Mutating a nanobody against a surface-adhesin protein E-like target

The target is a surface-adhesin protein E-like domain-containing protein from Betaproteobacteria, and the sequence here may be just one domain of it. The site spans beta strands and neighbouring loops, mixing hydrophobic side chains with charges of both signs.

Target sequence: MLGIAVCLLAAPGWANGPWEVVLETPAEVVAVDRSSLRRDTHRVSFRERRSLRGGQLDAYSQRPLREVLVKRVIDCRTRRIATLSNAVFSNDDALVEHRAVHLSDAVWKSVRQDDPVFRQVCGGS

Starting nanobody (VHH): QVQLVESGGALVQPGGSLRLSCAASGFDLDSYSPRWYRQAPGKEREWVAGMISFSTIKSYEDSVKGRFTISRDDARNTVYLQMNSLKPEDTAVYYCNVYSRNEYWGQGTQVTVSS

The two are predicted to dock like this:
Amino acid sequence: MLGIAVCLLAAPGWANGPWEVVLETPAEVVAVDRSSLRRDTHRVSFRERRSLRGGQLDAYSQRPLREVLVKRVIDCRTRRIATLSNAVFSNDDALVEHRAVHLSDAVWKSVRQDDPVFRQVCGGS
Amino acid sequence: QVQLVESGGALVQPGGSLRLSCAASGFDLDSYSPRWYRQAPGKEREWVAGMISFSTIKSYEDSVKGRFTISRDDARNTVYLQMNSLKPEDTAVYYCNVYSRNEYWGQGTQVTVSS
Repeated sequence: MLGIAVCLLAAPGWANGPWEVVLETPAEVVAVDRSSLRRDTHRVSFRERRSLRGGQLDAYSQRPLREVLVKRVIDCRTRRIATLSNAVFSNDDALVEHRAVHLSDAVWKSVRQDDPVFRQVCGGS
Repeated sequence: QVQLVESGGALVQPGGSLRLSCAASGFDLDSYSPRWYRQAPGKEREWVAGMISFSTIKSYEDSVKGRFTISRDDARNTVYLQMNSLKPEDTAVYYCNVYSRNEYWGQGTQVTVSS
């Protein structure tokens, strides 16, 4: 019996249904939580998941790292993106890091039109 | 376009220190997992240290723990490798690496630890 691919066995509520994989690299798998999209005119907030593939250990706690969950916002009209929060989890579900900023303090950066996250969030019908 | 440029490599005596820099242009380092690799003559390129996307979390190869420190300055879009207590076996070309849509490498910077 072979193990199941990581993208198929997530816990209820965020399994294959809500998470859309938009990029795979040797370092990480990038997915967007489609159920988290909240639109306010040209701005869309959403959750993004970075599933870590390298087996990296947190140098401080020595915990193997599993994923980073971020809340981001894109202004789809101007193609600007900001990160509002992160949470980093270990393989054993420990919260290793958590940071958040108020929207008024967020750092906005350009995002390319062909960016896989931008396309998933802003490019729908 | 996307570019990574390493600097800071030098000839140094055992026990000395160096700080390597990797300046990025064309993308934001905070959104990705920057890494340092090194390649000694006749050896395979090996991972040395890394940081996690959207995070200050750091990880290290066992032989450099306690001697090397990776860090990131988001205002300068630059990642650093502070190398202390240098040993002859640390002699290598050091490369920074980032994955995004594509894999990007710098050109490398030579570190030589010798009496």

Numbering runs sequentially along each chain and follows no antibody scheme. All the structures and binding outcomes below are computed, and none has been measured.

At the start, the nanobody's CDR1 loop meets target Arg50 and Lys109. CDR2 lies against target residues including Leu52, Val70, Val88 and Glu97, while CDR3 reaches target Thr25 to Ala27, Asp114 and Pro116. Each design mutates the reference, meaning the best nanobody so far.

1. Q: What happens with Tyr99 to Leu and Arg101 to Asp, both in CDR3? A: The design performs about the same in silico, so the reference stays. Leu99 keeps the packing on target Thr25 and Pro26 but misses Ala27. Position 101 gives up a hydrogen bond to the target's Asp114 backbone and contact with Pro116, forming a salt bridge to target Arg112 instead. Its closeness to the like-charged Asp114 may offset that attraction.

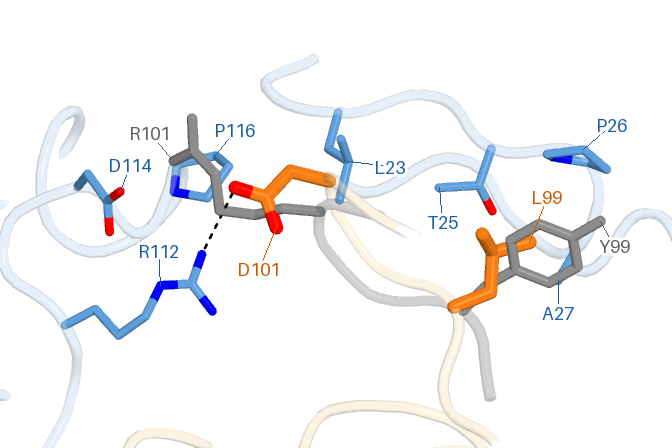
Tyr99 to Leu and Arg101 to Asp near target Pro26, Arg112 and Asp114, with old side chains gray, new ones orange and target residues blue. Throughout, dashed lines are the polar contacts of just the one model drawn; the text follows the consensus of the predictions, so the two can differ.

2. Q: How about Ile52 to His with Thr56 to Glu, in CDR2? A: This is a far poorer predicted binder, with no reliable placement on the target. In the reference, Ile52 rests against target Leu52, Gln56 and Leu65, and Thr56 hydrogen-bonds to target Glu97. A polar ring among leucines or an acid beside another acid could each be responsible.

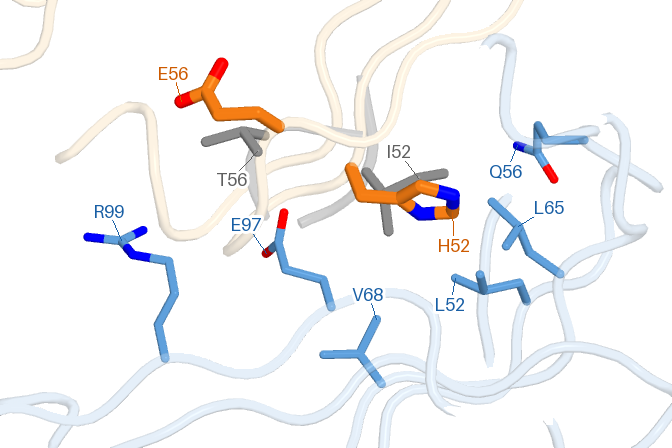
Ile52 to His and Thr56 to Glu, laid onto the reference pose near target Leu52, Leu65 and Glu97.

3. Q: What comes of Thr56 to Pro in CDR2 and Arg101 to Tyr in CDR3? A: The design underperforms badly in silico, and its position is uncertain. Proline has neither a hydroxyl nor a backbone NH, so it probably disrupts Thr56's bonding to target Glu97. Tyrosine also removes a positive charge near target Asp114, and the effects cannot be separated.

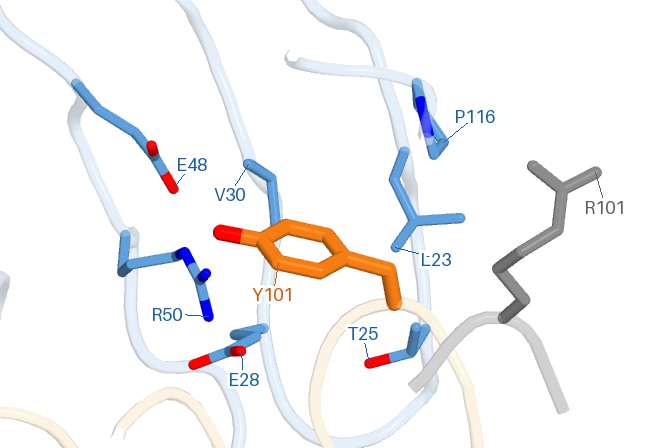
Arg101 to Tyr, overlaid on the reference pose near target Leu23, Glu28 and Pro116.

4. Q: What does Ser55 to Lys do in CDR2? A: It makes a much poorer predicted binder. The reference's small serine hydrogen-bonds to target Glu97, and lysine might seem a natural partner for that acid. Yet no dependable complex emerges, perhaps because the long side chain does not fit against the target's strands.

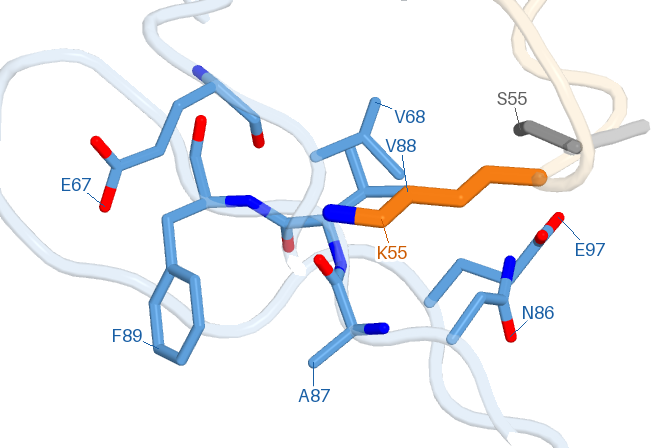
Ser55 to Lys, placed on the reference pose beside target Asn86, Val88 and Glu97.

5. Q: How does Ile52 to Phe in CDR2 fare with Arg101 to His in CDR3? A: The pair underperforms by a wide margin in silico. Phe52 keeps target Leu52 but trades Gln56 and Leu65 for Val68. His101 touches target Leu23 and Pro116, without the old bond to Asp114. Nanobody Ser53 and Ile57 also lose their contacts with target Glu28 and Glu97, respectively. The bulkier Phe52 may displace CDR2, though either mutation could contribute.

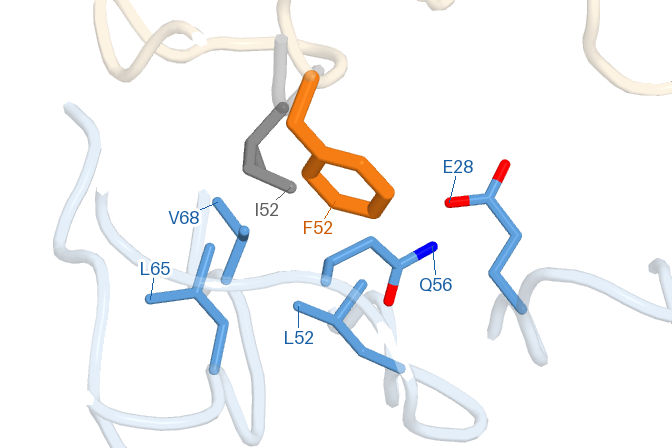
Ile52 to Phe among target Leu52, Gln56, Leu65 and Val68.

6. Q: What about Ser31 to Lys and Ser33 to Asp, in CDR1? A: The result is a far poorer predicted binder that cannot be placed with confidence. In the reference, Ser31's backbone bonds to target Arg50, and Ser33 grazes target Glu28. Each mutation brings a charge near one of the same sign, so repulsion is a plausible cause.

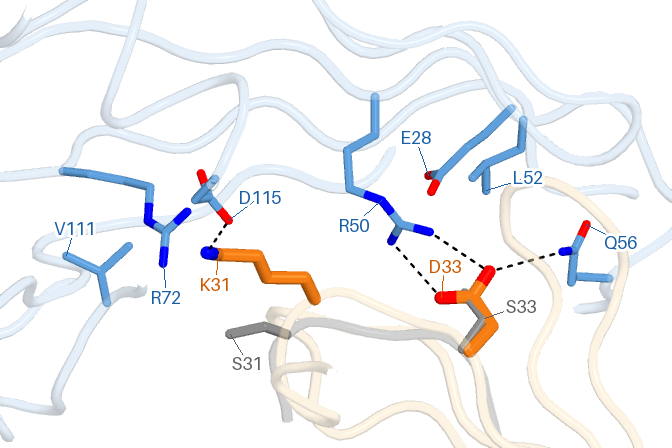
Ser31 to Lys and Ser33 to Asp with target Glu28, Arg50 and Arg72.

7. Q: What follows from Ser31 to Thr in CDR1? A: The design outperforms the reference in silico and replaces it. Thr31 keeps the backbone bond to target Arg50 and adds a hydrogen bond to target Arg72, possibly because its methyl group helps orient the hydroxyl. Nanobody Tyr32, Ser53 and Ser59 gain contacts with target Asp115, Arg50 and Gln56, respectively, while Ser55 loses its bond to target Glu97.

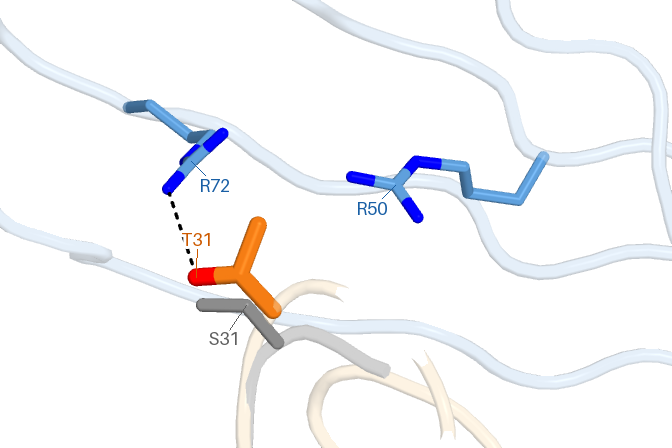
Ser31 to Thr beside target Arg50 and Arg72.

8. Q: What is the effect of Arg35 to Phe in CDR1? A: It gives a poorer predicted binder and is not kept. The ring preserves arginine's contact with target Ala27 and adds Gln56. Elsewhere, nanobody Tyr32 gains target Arg50, and Tyr99 loses target Pro26. These contacts do not clearly explain the decline.

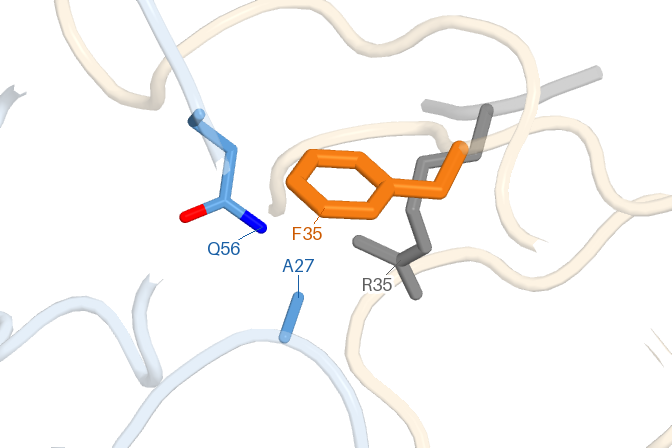
Arg35 to Phe near target Ala27 and Gln56.

9. Q: How do Asp30 to Glu in CDR1 and Ile57 to Val in CDR2 perform? A: Together they make a better predicted binder, which becomes the reference. Asp30 only brushes target Lys109, whereas the longer glutamate forms a salt bridge with it. Val57 stays on target Asp58, Val88 and Glu97, exchanging Val96 for Leu65, and nanobody Ser53 loses its bond to target Arg50. The salt bridge is an appealing explanation, but neither mutation is tested alone.

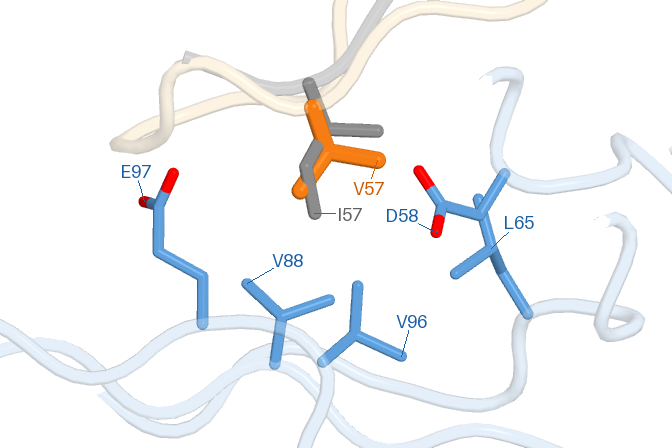
Ile57 to Val among target Asp58, Leu65, Val88 and Val96.

10. Q: What happens with Leu29 to Val in CDR1 and Val57 to Ile in CDR2? A: The design outperforms in silico, and both mutations carry forward. The restored isoleucine regains target Val96 in place of Leu65. Nanobody Phe54 picks up target Val68, and Ser55 bonds to target Glu97 again. Position 29 has no consistent target contact before or after, so any effect there is probably through loop shape.

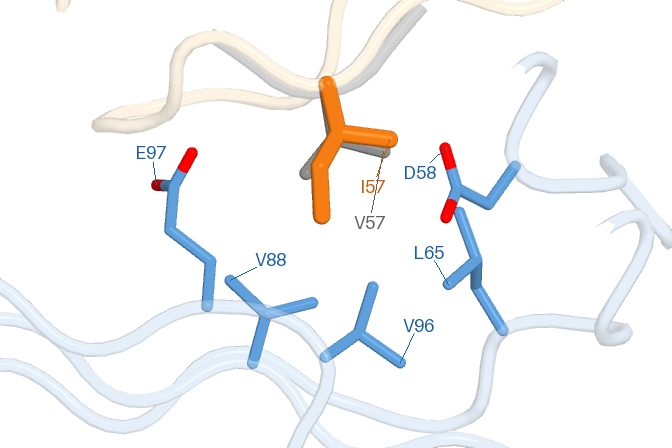
Val57 to Ile among target Leu65, Val88, Val96 and Glu97.

11. Q: What about Arg35 to Val in CDR1 with Phe54 to Leu in CDR2? A: This design underperforms in silico. Phe54 lies against target Arg50, Val68, Val70, Arg72 and Thr83, and the smaller leucine no longer reaches Val68 or Thr83. Val35 loses arginine's faint contact with target Ala27. A less well filled patch may be the cost, although position 35 could matter too.

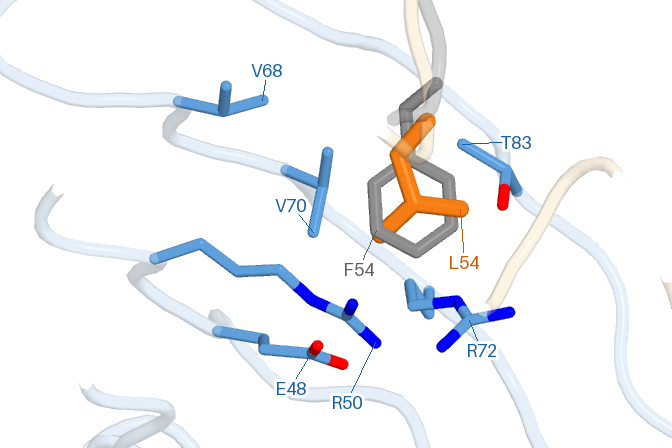
Phe54 to Leu with target Arg50, Val68, Val70, Arg72 and Thr83.

12. Q: How does Ile52 to Thr in CDR2 fare with Tyr99 to Phe in CDR3? A: It is a poorer predicted binder. Thr52 still meets target Leu52 and Leu65 but offers them less hydrophobic surface. Phe99, lacking the hydroxyl, keeps target Thr25 and Pro26 and loses Ala27. Nanobody Ser55 and Ser59 also let go of target Glu97 and Gln56. Either mutation could account for the result.

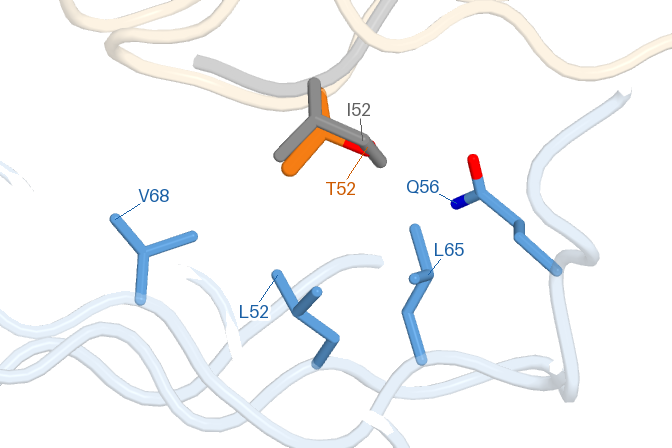
Ile52 to Thr beside target Leu52, Gln56 and Leu65.

13. Q: What comes of Thr31 to Trp in CDR1 and Lys58 to Val in CDR2? A: The design underperforms heavily in silico. Trp31 gains packing against target Ile81, Lys109 and Val111 but gives up the hydrogen bond to Arg72. Val58 loses the backbone-to-backbone bond with target Ala59 and only skims that loop. The added surface apparently cannot make up for the lost polar contacts.

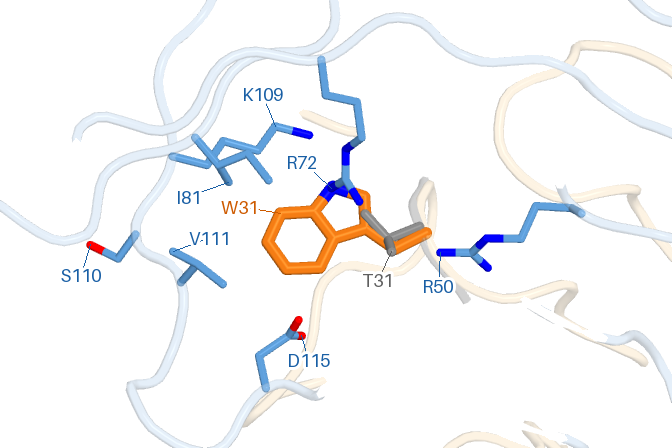
Thr31 to Trp near target Arg72, Ile81, Lys109 and Val111.

14. Q: What does Phe54 to Trp do in CDR2? A: It produces a much poorer predicted binder, and the nanobody shifts on the target. Trp54 keeps its backbone bond to target Asn86, but its ring leaves Arg50, Val68, Val70 and Arg72 for the target stretches Thr83 to Asn86 and Arg99 to Val101. Nanobody Asp28 loses its salt bridge and Thr31 its hydrogen bonds. Tryptophan seems too large for phenylalanine's place.

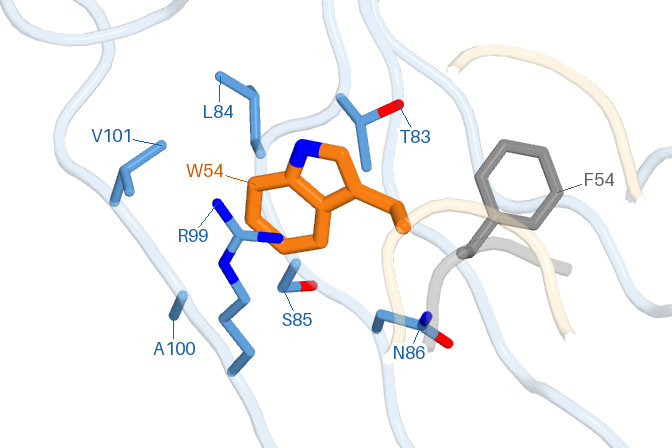
Phe54 to Trp with target Thr83, Asn86, Arg99 and Val101.

15. Q: How about Ser59 to Arg in CDR2? A: The design underperforms in silico. Arginine keeps serine's hydrogen bond to the target's Leu57 backbone and leans on target Leu57 and Leu65 instead of Gln56. Nanobody Ile57 gains target Leu65 but loses Asp58 and Val96, and Phe54 loses target Val68, suggesting that the long side chain disturbs nearby packing.

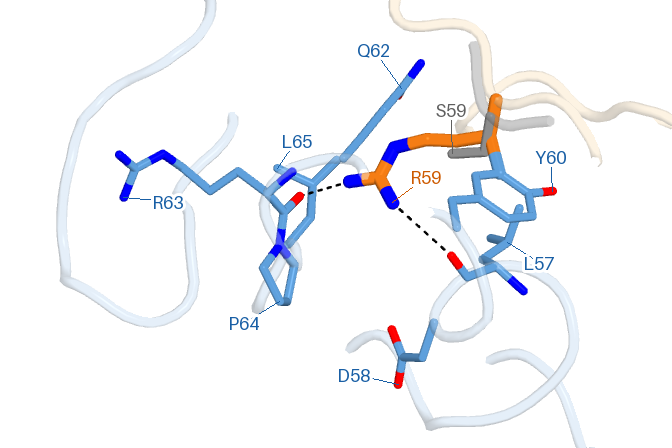
Ser59 to Arg beside target Leu57, Asp58 and Leu65.

16. Q: What is the effect of Ser55 to Arg in CDR2? A: It is a far poorer predicted binder, with no trustworthy bound arrangement. Arginine could in principle pair with target Glu97, serine's hydrogen-bond partner. As with lysine, the extra bulk probably outweighs the complementary charge.

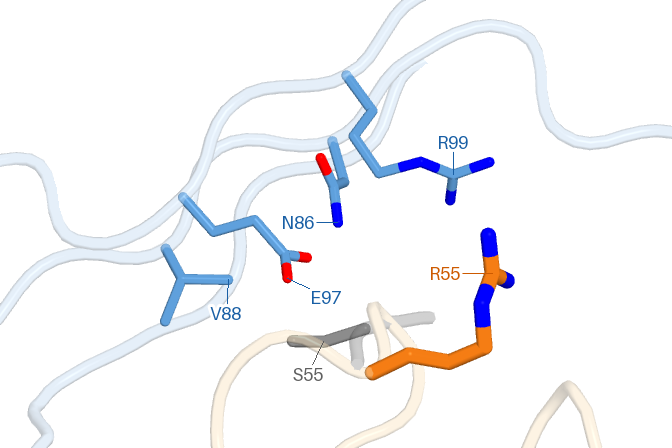
Ser55 to Arg, laid onto the reference pose near target Asn86, Val88 and Glu97.

17. Q: What follows from Ser55 to Gly in CDR2? A: This design also underperforms severely in silico and has no settled position. Crowding cannot be the cause, since glycine removes the side chain that bonds to target Glu97. Nor is that bond likely to be the whole story, because design 7 improves without it. Serine may be small enough to fit while restraining the loop more than glycine does.

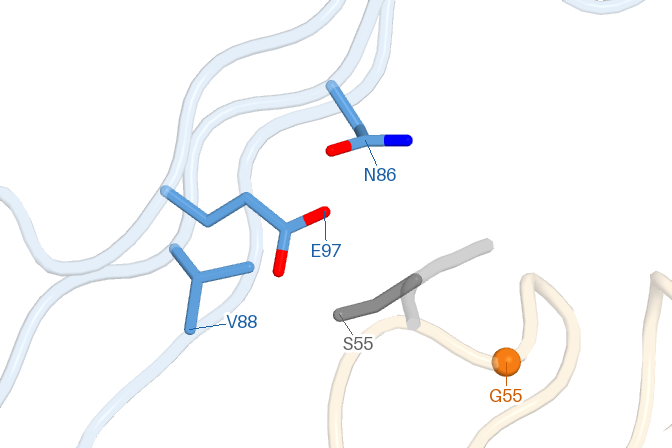
Ser55 to Gly with target Asn86, Val88 and Glu97.

18. Q: How do Ile52 to Trp and Ser55 to Arg perform together in CDR2? A: They make a much poorer predicted binder, again without a reliable complex. Large side chains replace the isoleucine on target Leu52 and Leu65 and the serine at target Glu97. Arg55 does similar harm alone, so all we learn about Trp52 is that it offers no rescue.

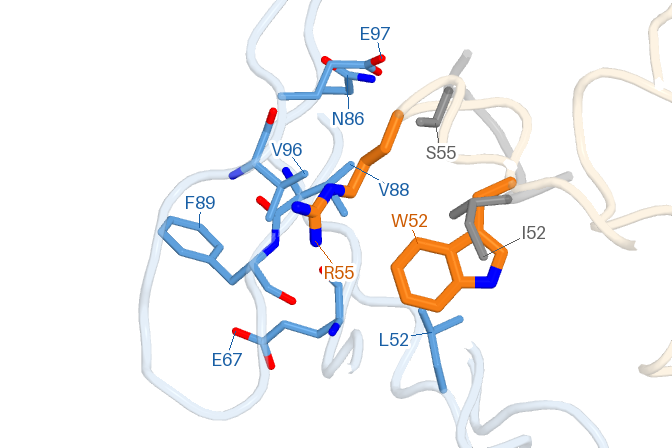
Ile52 to Trp and Ser55 to Arg, overlaid on the reference pose near target Leu52, Val88 and Glu97.

19. Q: What happens with Arg35 to Tyr in CDR1? A: The design underperforms by a large margin in silico. Where arginine hardly reaches target Ala27, tyrosine rests on it and hydrogen-bonds to target Gln56. However, nanobody Thr31 and Tyr32 lose their bonds to target Arg72 and Asp115, and Phe54 loses target Val68. A ring here may gain local contact at the expense of the wider fit.

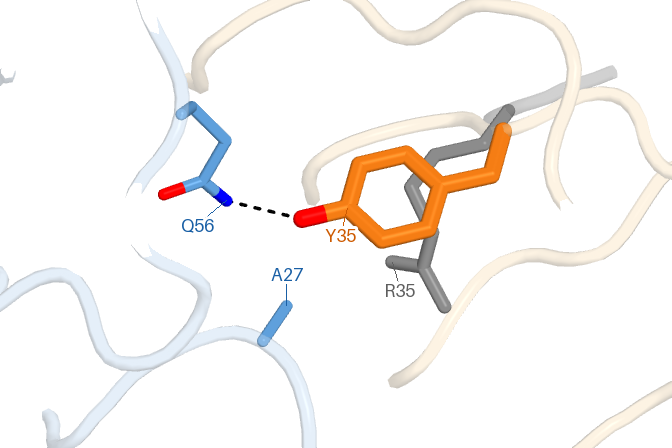
Arg35 to Tyr near target Ala27 and Gln56.

The best design overall is design 10, a far better predicted binder than the start, with a confidently modelled interface. It carries Leu29 to Val, Asp30 to Glu and Ser31 to Thr, with position 57 back at isoleucine.

Final nanobody: QVQLVESGGALVQPGGSLRLSCAASGFDVETYSPRWYRQAPGKEREWVAGMISFSTIKSYEDSVKGRFTISRDDARNTVYLQMNSLKPEDTAVYYCNVYSRNEYWGQGTQVTVSS

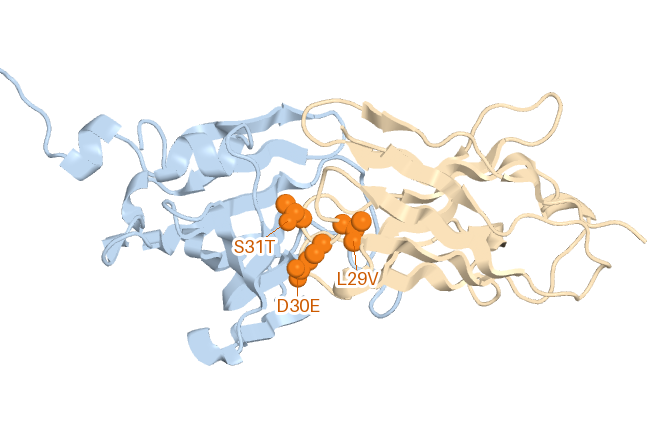
The final complex, with the target pale blue, the nanobody pale orange and the side chains that differ from the start as orange spheres.

For this target, the predictions favor a closely fitted CDR2. That means isoleucine at 52 against target Leu52 and Leu65, phenylalanine at 54 on the patch around target Val68 and Val70, and a branched hydrophobic residue at 57 against target Val88. Small hydroxyl-bearing Ser55 and Thr56 face target Glu97, and the backbone of Lys58 pairs with target Ala59.

In CDR1, they favor modest changes toward the target's basic residues: threonine at 31 for target Arg72, and Asp28 and Glu30 for target Lys109. Only Thr31 is shown to help alone, while Glu30 and Val29 are supported as a pair. CDR3 supplies Tyr99 near target Pro26 and Arg101 in a salt bridge with target Asp114, though it tolerates leucine and aspartate together at those positions.

The predictions argue against lysine, arginine or glycine at 55, tryptophan at 54, arginine at 59 and aromatic rings at 35. Designs mutated at 52 or 56, or bringing like charges toward target Arg50 and Glu28, also fare poorly, although those mutations always come in pairs. A larger side chain often adds contacts here while lowering predicted binding, so judge each mutation by what it does to the whole interface.